# Side chains and backbone at a minibinder interface with a DUF4116 protein

A methionine lies at the centre of the binding site on the DUF4116 domain-containing protein of Mycoplasmopsis cynos. It belongs to a nonpolar helical surface, bordered by lysines and by a short loop.

The target sequence is: MALIAVKQNGLAFEFIDDKLKSNSDVAIEAFKQNGLALQFASESLRNSVLTARYAIVNNPKAIEFTTKKVKKDPEIMCILAKLGTHQKNDPDKILEECEVASNS

The starting design, a helical minibinder of 71 residues, is: SDEDDEDLEDLVIEIVLKGLVEGAGGSLEEAQRKALAAVERKVPPEHRERAERRVREIFEILAALAEAGNQ

Modelled complex:
């Protein structure tokens, strides 16, 4: 139920069971639908590049709900830089390119 | 001091991030202009030259990152 609900409306993440708010699978699906759902995630998920990147690529304003660690992370900076261009950007391609670029 | 440098770096990062968010879907040059304008408003006068230089350095890195991983 929770996964179906957040896939249809990511902001439904606010109302799911609190123990699921730290579940990365549910959170990532919510963030893919609506990046601003990050505001309702646990501190651990908001401090995680692995999860926050899905929210940020969806909506760069989600950066406001992240921690200092995430804000300075090279992968996150890469995502924001690619979103700052004029090109239509496939979220999955951006995530892949920035993961590869940051692994050096 | 090290604490003052860290505080200025943190402020510069926030300024850059806001410029990127406000400039999303535009260009990195536009995001940079927004960030430099924010330095004028938010950074004390005695630190502005340093902050502007750091903003420009970060946007050079961002431009390189925007090209990274491209096929």
């Amino acid at each position: 139920m929770a996964l179906i609900a957040v896939k249809q409306n990511g902001l439904a993440f606010e109302f799911i069971d609190d123990k699921l708010k730290s579940n990365s699978d549910v959170a990532i699906e919510a963030f893919k639908q609506n990046g601003l759902a990050l505001q309702f995630a646990s501190e651990s998920l908001r401090n995680s590049v692995l999860t926050a990147r899905y929210a940020i690529v969806n909506n760069p304003k989600a950066i406001e709900f992240t921690t200092k660690k995430v804000k300075k992370d090279p992968e996150i900076m890469c995502i924001l830089a690619k979103l700052g261009t004029h090109q239509k950007n496939d979220p999955d391609k951006i995530l892949e390119e920035c993961e590869v670029a940051s692994n050096s | 001091s090290d604490e003052d440098d860290e505080d200025l770096e943190d402020l510069v990062i926030e300024i850059v991030l806001k410029g990127l968010v406000e400039g999303a879907g535009g260009s990195l040059e536009e995001a940079q202009r927004k960030a430099l304008a924010a330095v004028e408003r938010k950074v004390p006068p005695e630190h502005r030259e340093r902050a502007e230089r750091r903003v420009r350095e970060i946007f050079e890195i961002l431009a390189a990152l925007a090209e990274a991983g491209n096929q």

Target Met77 meets Ile13 and Leu17 from the binder's first helix, and Leu62 and Leu65 from its third. Binder Asp10 and Glu14 form salt bridges with target lysines, while the loop after the first helix makes hydrogen bonds with target Leu83, Gly84 and His86. All structures and outcomes here are predictions, not measurements, and real binding may differ. Each variant is an edit of the binder, made on the running best and compared with it.

## The first helix

With threonine in place of Leu17, predicted affinity falls. The leucine lies against target Ile63, Lys71 and Met77, whereas the shorter threonine reaches only Ile63 and brings a hydroxyl into largely nonpolar surroundings.

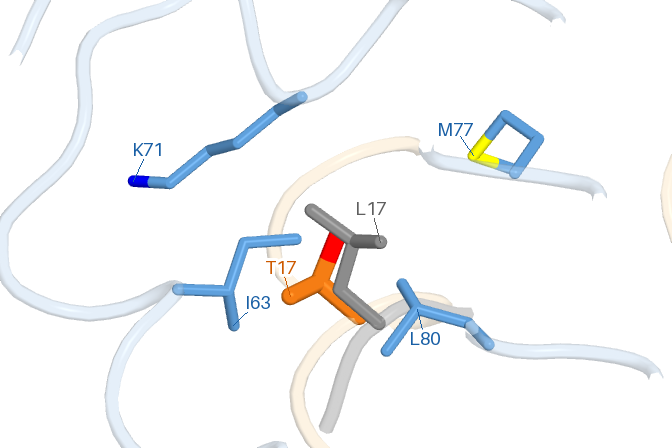
Threonine (orange) in place of Leu17 (gray), with target Ile63, Lys71, Met77 and Leu80 in blue. Dashes in these pictures mark polar contacts in a single prediction; some don't hold up in repeat predictions, and the text doesn't count them.

Tyrosine in place of Leu20 is predicted to be severely damaging. It keeps the leucine's contact with target Leu80 and adds hydrogen bonds to the backbone of Leu80 and Gly84. However, binder Val21 leaves target Pro60, and the binder loop loses its backbone bonds to target Leu83 and Gly84. The large ring probably makes its own contacts at the expense of its neighbours' fit.

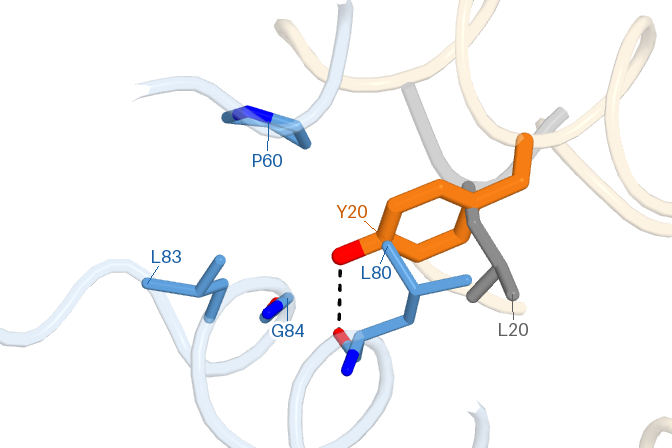
Tyrosine in place of Leu20, with target Pro60, Leu80, Leu83 and Gly84.

Valine in place of Leu17 is predicted to be tolerated, without displacing the running best. Like threonine, it retains only target Ile63. Since the two are nearly identical in shape, threonine's penalty seems to arise from polarity more than from the lost contacts.

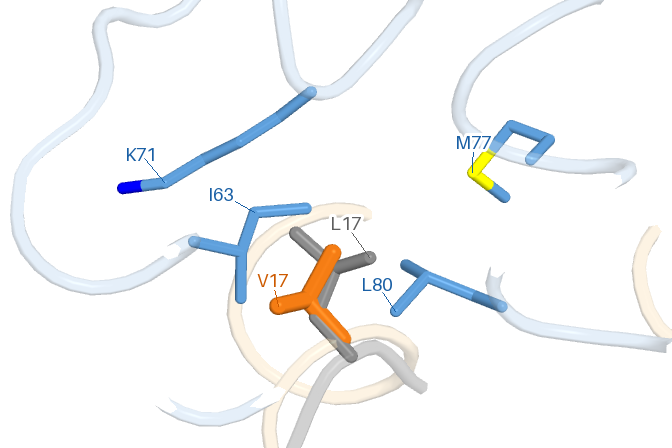
Valine in place of Leu17, with target Ile63, Lys71, Met77 and Leu80.

Glutamate in place of Ile13 leaves predicted affinity about level, and isoleucine stays. A salt bridge to target Lys72 replaces the nonpolar contact with Met77, and binder Ser27 meets target His86. These gains may be offset as binder Glu14 loses its salt bridge to target Lys71 and binder Asp10 sits less closely against target Lys68.

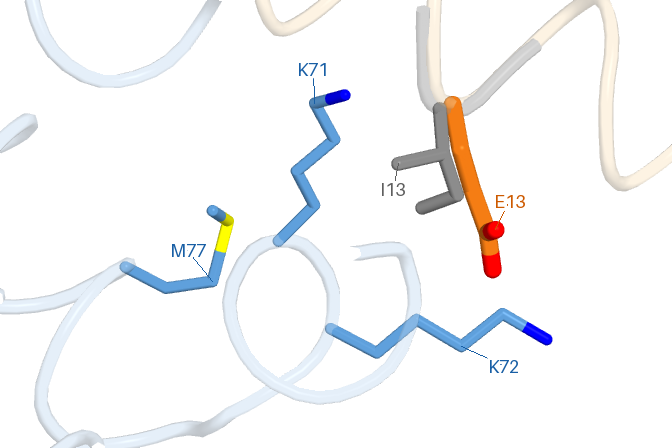
Glutamate in place of Ile13, with target Lys71, Lys72 and Met77.

Tyrosine in place of Leu17 is disfavored by the calculation. The ring exchanges target Met77 for Leu80, and its hydroxyl bonds to the backbone of target Lys71. As with tyrosine at position 20, the loop's backbone bonds to target Leu83 and Gly84 disappear, suggesting that bulk on this face of the helix unseats the loop.

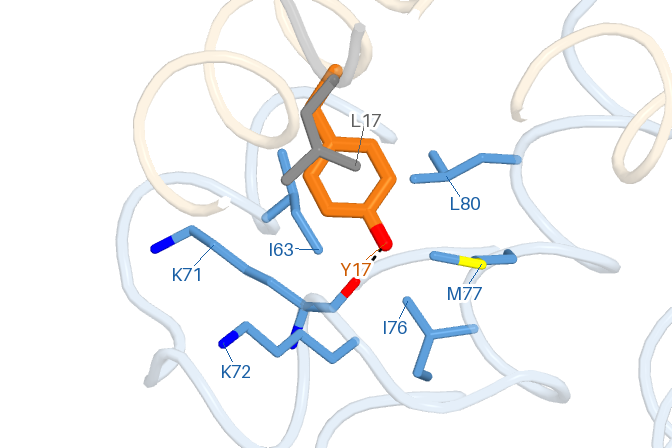
Tyrosine in place of Leu17, with target residues including Ile63, Lys71, Met77 and Leu80.

## The binding loop and the helices around it

With glycine in place of Ser27, predicted affinity rises sharply, and this variant becomes the running best. Both residues make the same backbone hydrogen bond with target Gly84, so the contacts do not explain the gain. Glycine can adopt backbone angles that are costly for other residues, and it may let the loop hold this bond with less strain.

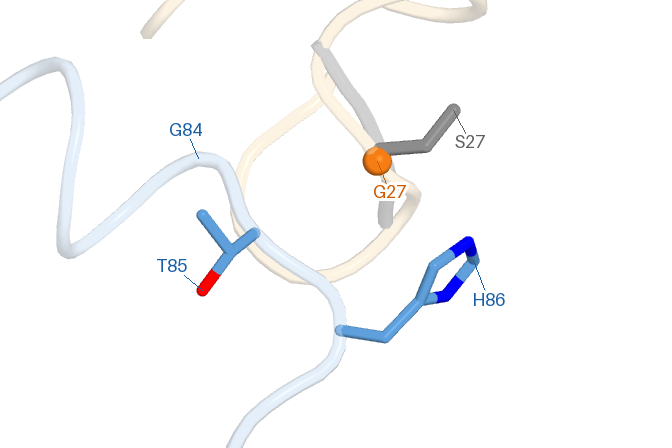
Glycine in place of Ser27, with target Gly84, Thr85 and His86.

On the design carrying Gly27, tyrosine in place of Ile13 lowers predicted affinity. The ring keeps target Met77 and reaches Lys72, and binder Leu28 gains a backbone bond to target Gly84. Yet binder Leu17 parts from target Met77, and binder Asp10 loosens against target Lys68. Because glutamate is tolerated here, crowding is a likelier cause than a strict need for isoleucine.

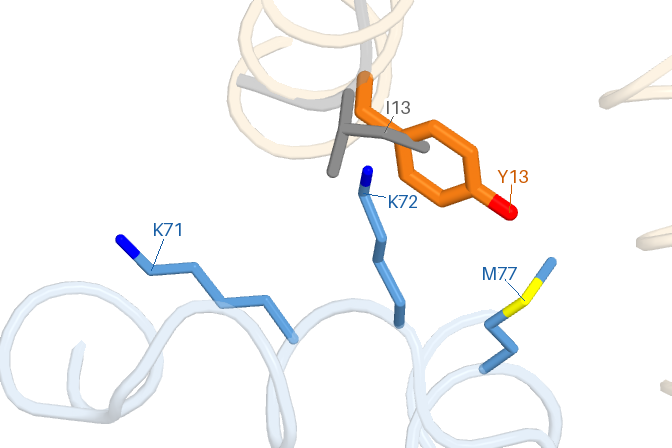
Tyrosine in place of Ile13, with target Lys71, Lys72 and Met77.

Threonine in place of Leu17, now alongside Gly27, is again predicted to be damaging. Target Lys71 and Met77 are lost as before, leaving Ile63. The altered loop apparently does not make a polar group acceptable here.

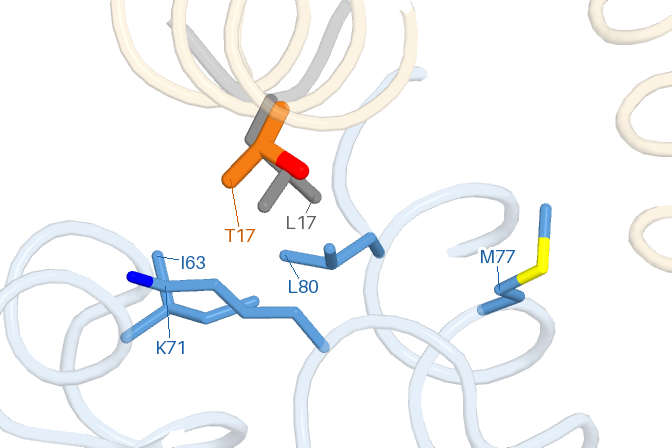
Threonine in place of Leu17, beside target Ile63, Lys71, Met77 and Leu80.

Methionine in place of Leu28, at the start of the second helix, is strongly disfavored by the calculation. In the running best, the leucine covers target Ala81 and Gly84. Methionine keeps only Ala81, and binder Leu17 loses target Met77. A branched side chain may fit over these small target residues better than a long, flexible one.

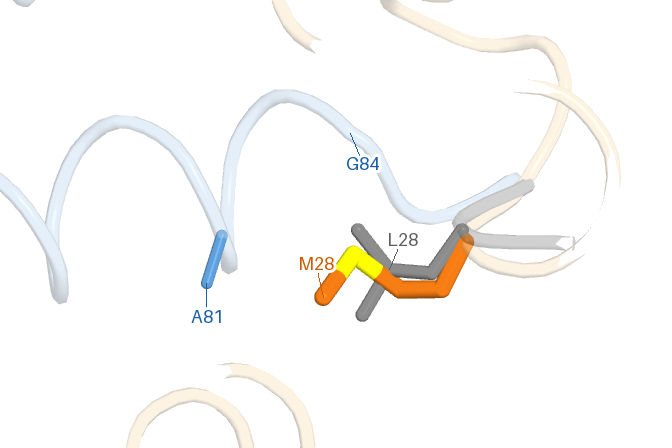
Methionine in place of Leu28, with target Ala81 and Gly84.

Glycine in place of Ala66, in the third helix, makes predicted affinity much lower. The alanine rests against target Ala81 and its backbone accepts a hydrogen bond from Lys82, while glycine only grazes these residues and target Thr85. Binder Leu28 also loses Ala81, although binder Gly25 gains a bond to target His86. Removing the methyl group probably both leaves a gap and weakens the helix.

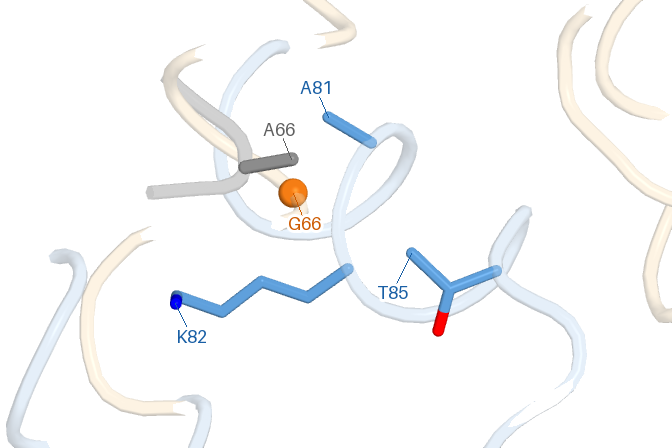
Glycine in place of Ala66, with target Ala81, Lys82 and Thr85.

## The loops between the helices

Glycine in place of Glu46 is predicted to be neutral and is not carried forward. The position lies between the second and third helices, where neither residue makes lasting contact with the target.

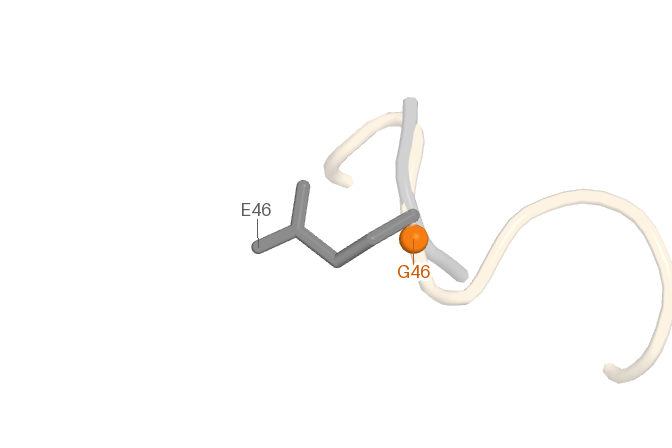
Glycine in place of Glu46, with no target residue near enough to show.

With leucine in place of Gly27, predicted affinity falls steeply. The backbone bond to target Gly84 gives way to a glancing contact. Binder Leu28, Leu65 and Ala68 lose their respective contacts with target Gly84, Met77 and Lys82, though binder Ile13 gains target Lys72. Taken with the serine comparison, this suggests that the turn fits best with no side chain here.

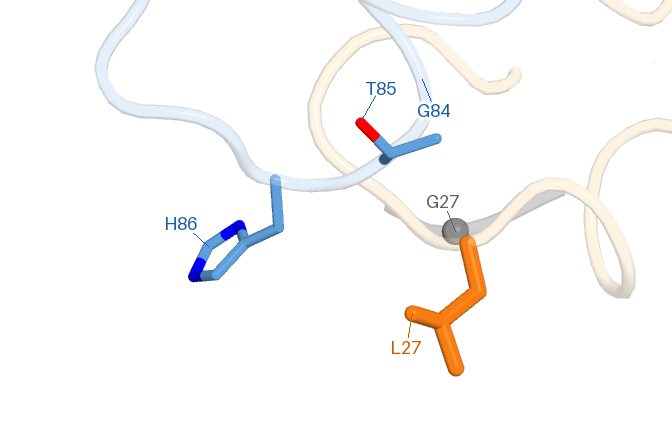
Leucine in place of Gly27, with target Gly84, Thr85 and His86.

Asparagine in place of Gly25 is predicted to be very damaging. The backbone bond to target Leu83 is exchanged for one to His86, and binder Leu28 gains a backbone bond to target Gly84. The loop appears to settle differently, with new bonds that do not compensate for the original pairing.

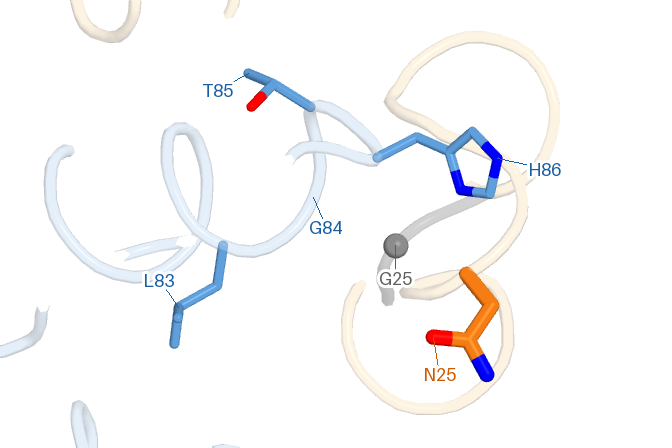
Asparagine in place of Gly25, with target Leu83, Gly84, Thr85 and His86.

For methionine in place of Ala24, predicted affinity is lower. Alanine only skims target Pro60, Leu83 and Gly84, whereas methionine sits firmly against Pro60 and Leu83. Binder Gly25, however, loses its backbone bond to Leu83, which seems to be worth more than the added nonpolar contact.

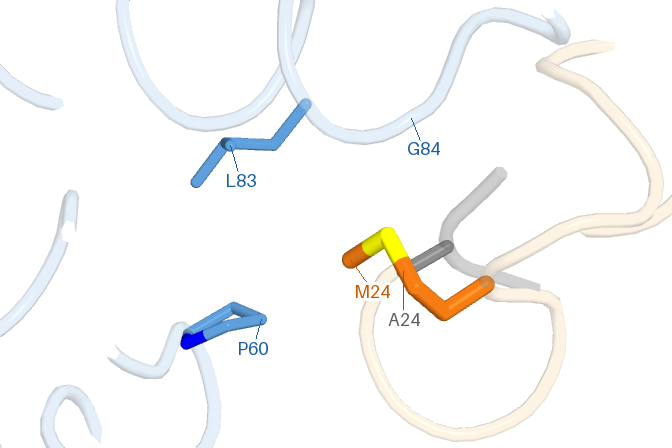
Methionine in place of Ala24, with target Pro60, Leu83 and Gly84.

Glutamine in place of Gly26 is predicted to be advantageous and joins Gly27 in the running best. The backbone bond to target His86 persists and no new contact appears, so the cause is uncertain. A side chain here may limit the loop's flexibility without obstructing the turn.

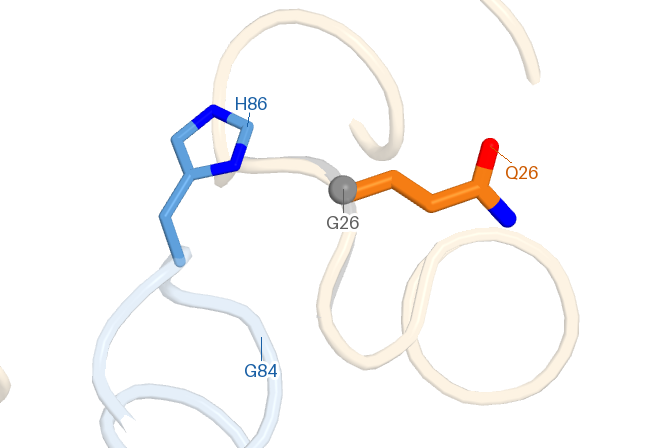
Glutamine in place of Gly26, with target Gly84 and His86.

## The third helix and the periphery

Methionine in place of Leu65 is predicted to be tolerated, and leucine is retained. Both touch target Met77 and Cys78, and methionine extends to Pro74. The extra reach brings no clear benefit, perhaps because a more flexible chain must be held still.

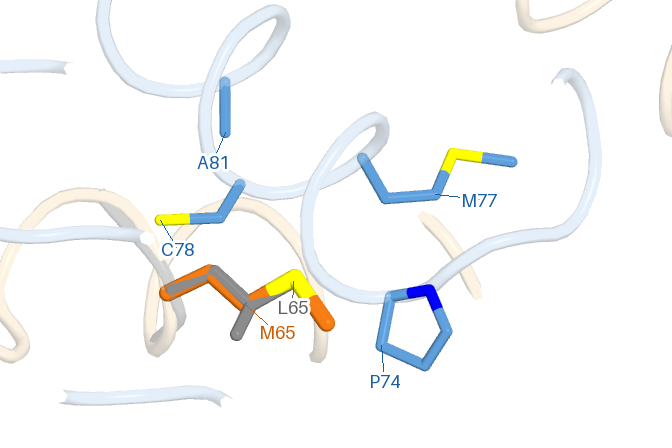
Methionine in place of Leu65, with target Pro74, Met77, Cys78 and Ala81.

Proline in place of Asp2 leaves predicted affinity essentially unchanged and is not kept. Neither residue engages the target steadily, and a helix generally accepts proline in its first turn.

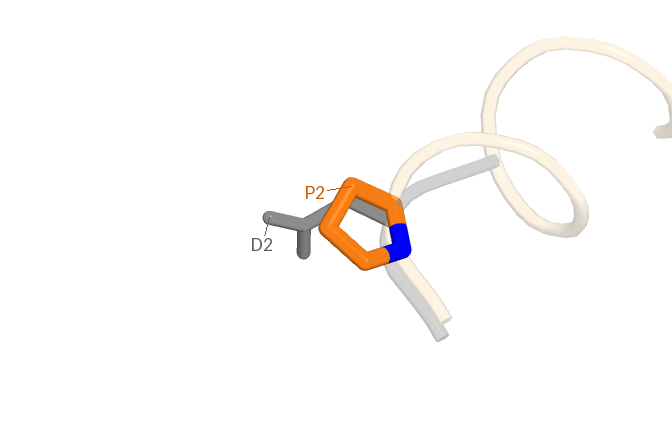
Proline in place of Asp2, with no target residue close enough to draw.

Leucine in place of Ile58 is neither favored nor disfavored by the calculation, so isoleucine remains. The edit exchanges similar side chains at a third-helix position with no sustained target contact.

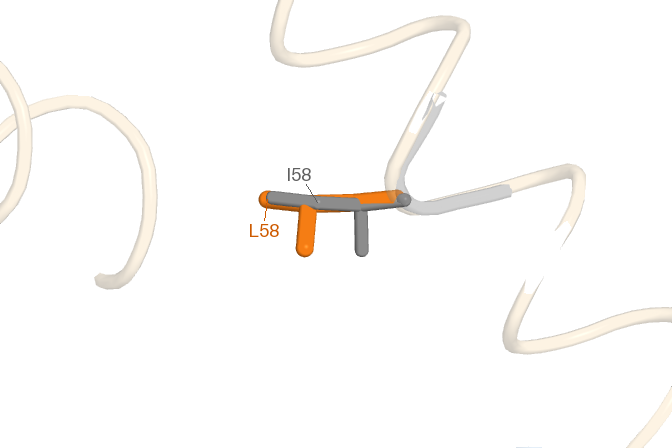
Leucine in place of Ile58, with no target residue in drawing range.

## The interface as a whole

The best design overall has glutamine in place of Gly26 and glycine in place of Ser27. Its interface is modelled with confidence, and its predicted affinity is much higher than that of the starting design.

Its sequence is: SDEDDEDLEDLVIEIVLKGLVEGAGQGLEEAQRKALAAVERKVPPEHRERAERRVREIFEILAALAEAGNQ

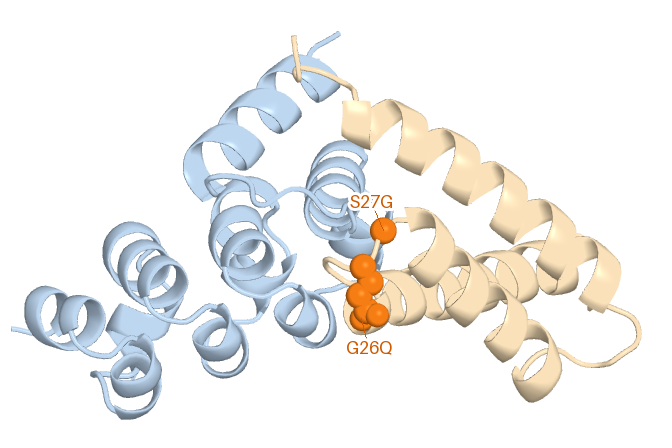
The final complex, with the target pale blue, the binder pale orange and the side chains that differ from the start as orange spheres.

The predictions favor a binder loop whose backbone bonds to target Leu83, Gly84 and His86, with glycine at binder positions 25 and 27, glutamine at 26 and a small residue at 24. Beside it, they favor aliphatic binder residues: leucine or valine at 17, Leu20 against target Leu80, and Leu28 and Ala66 against target Ala81. Binder position 13 accepts isoleucine or glutamate, and 65 accepts leucine or methionine. The modelled interface also includes the binder's nonpolar Val21 and Leu62, and its Asp10, Glu14 and Asn70 paired with target lysines, although no variant tests these.

The calculation disfavors tyrosine at binder positions 13, 17 and 20, threonine at 17, methionine at 24 or 28, and glycine at 66. Every variant that breaks the loop's original backbone pairing with target Leu83 or Gly84 has lower predicted affinity, whatever contacts it gains in return.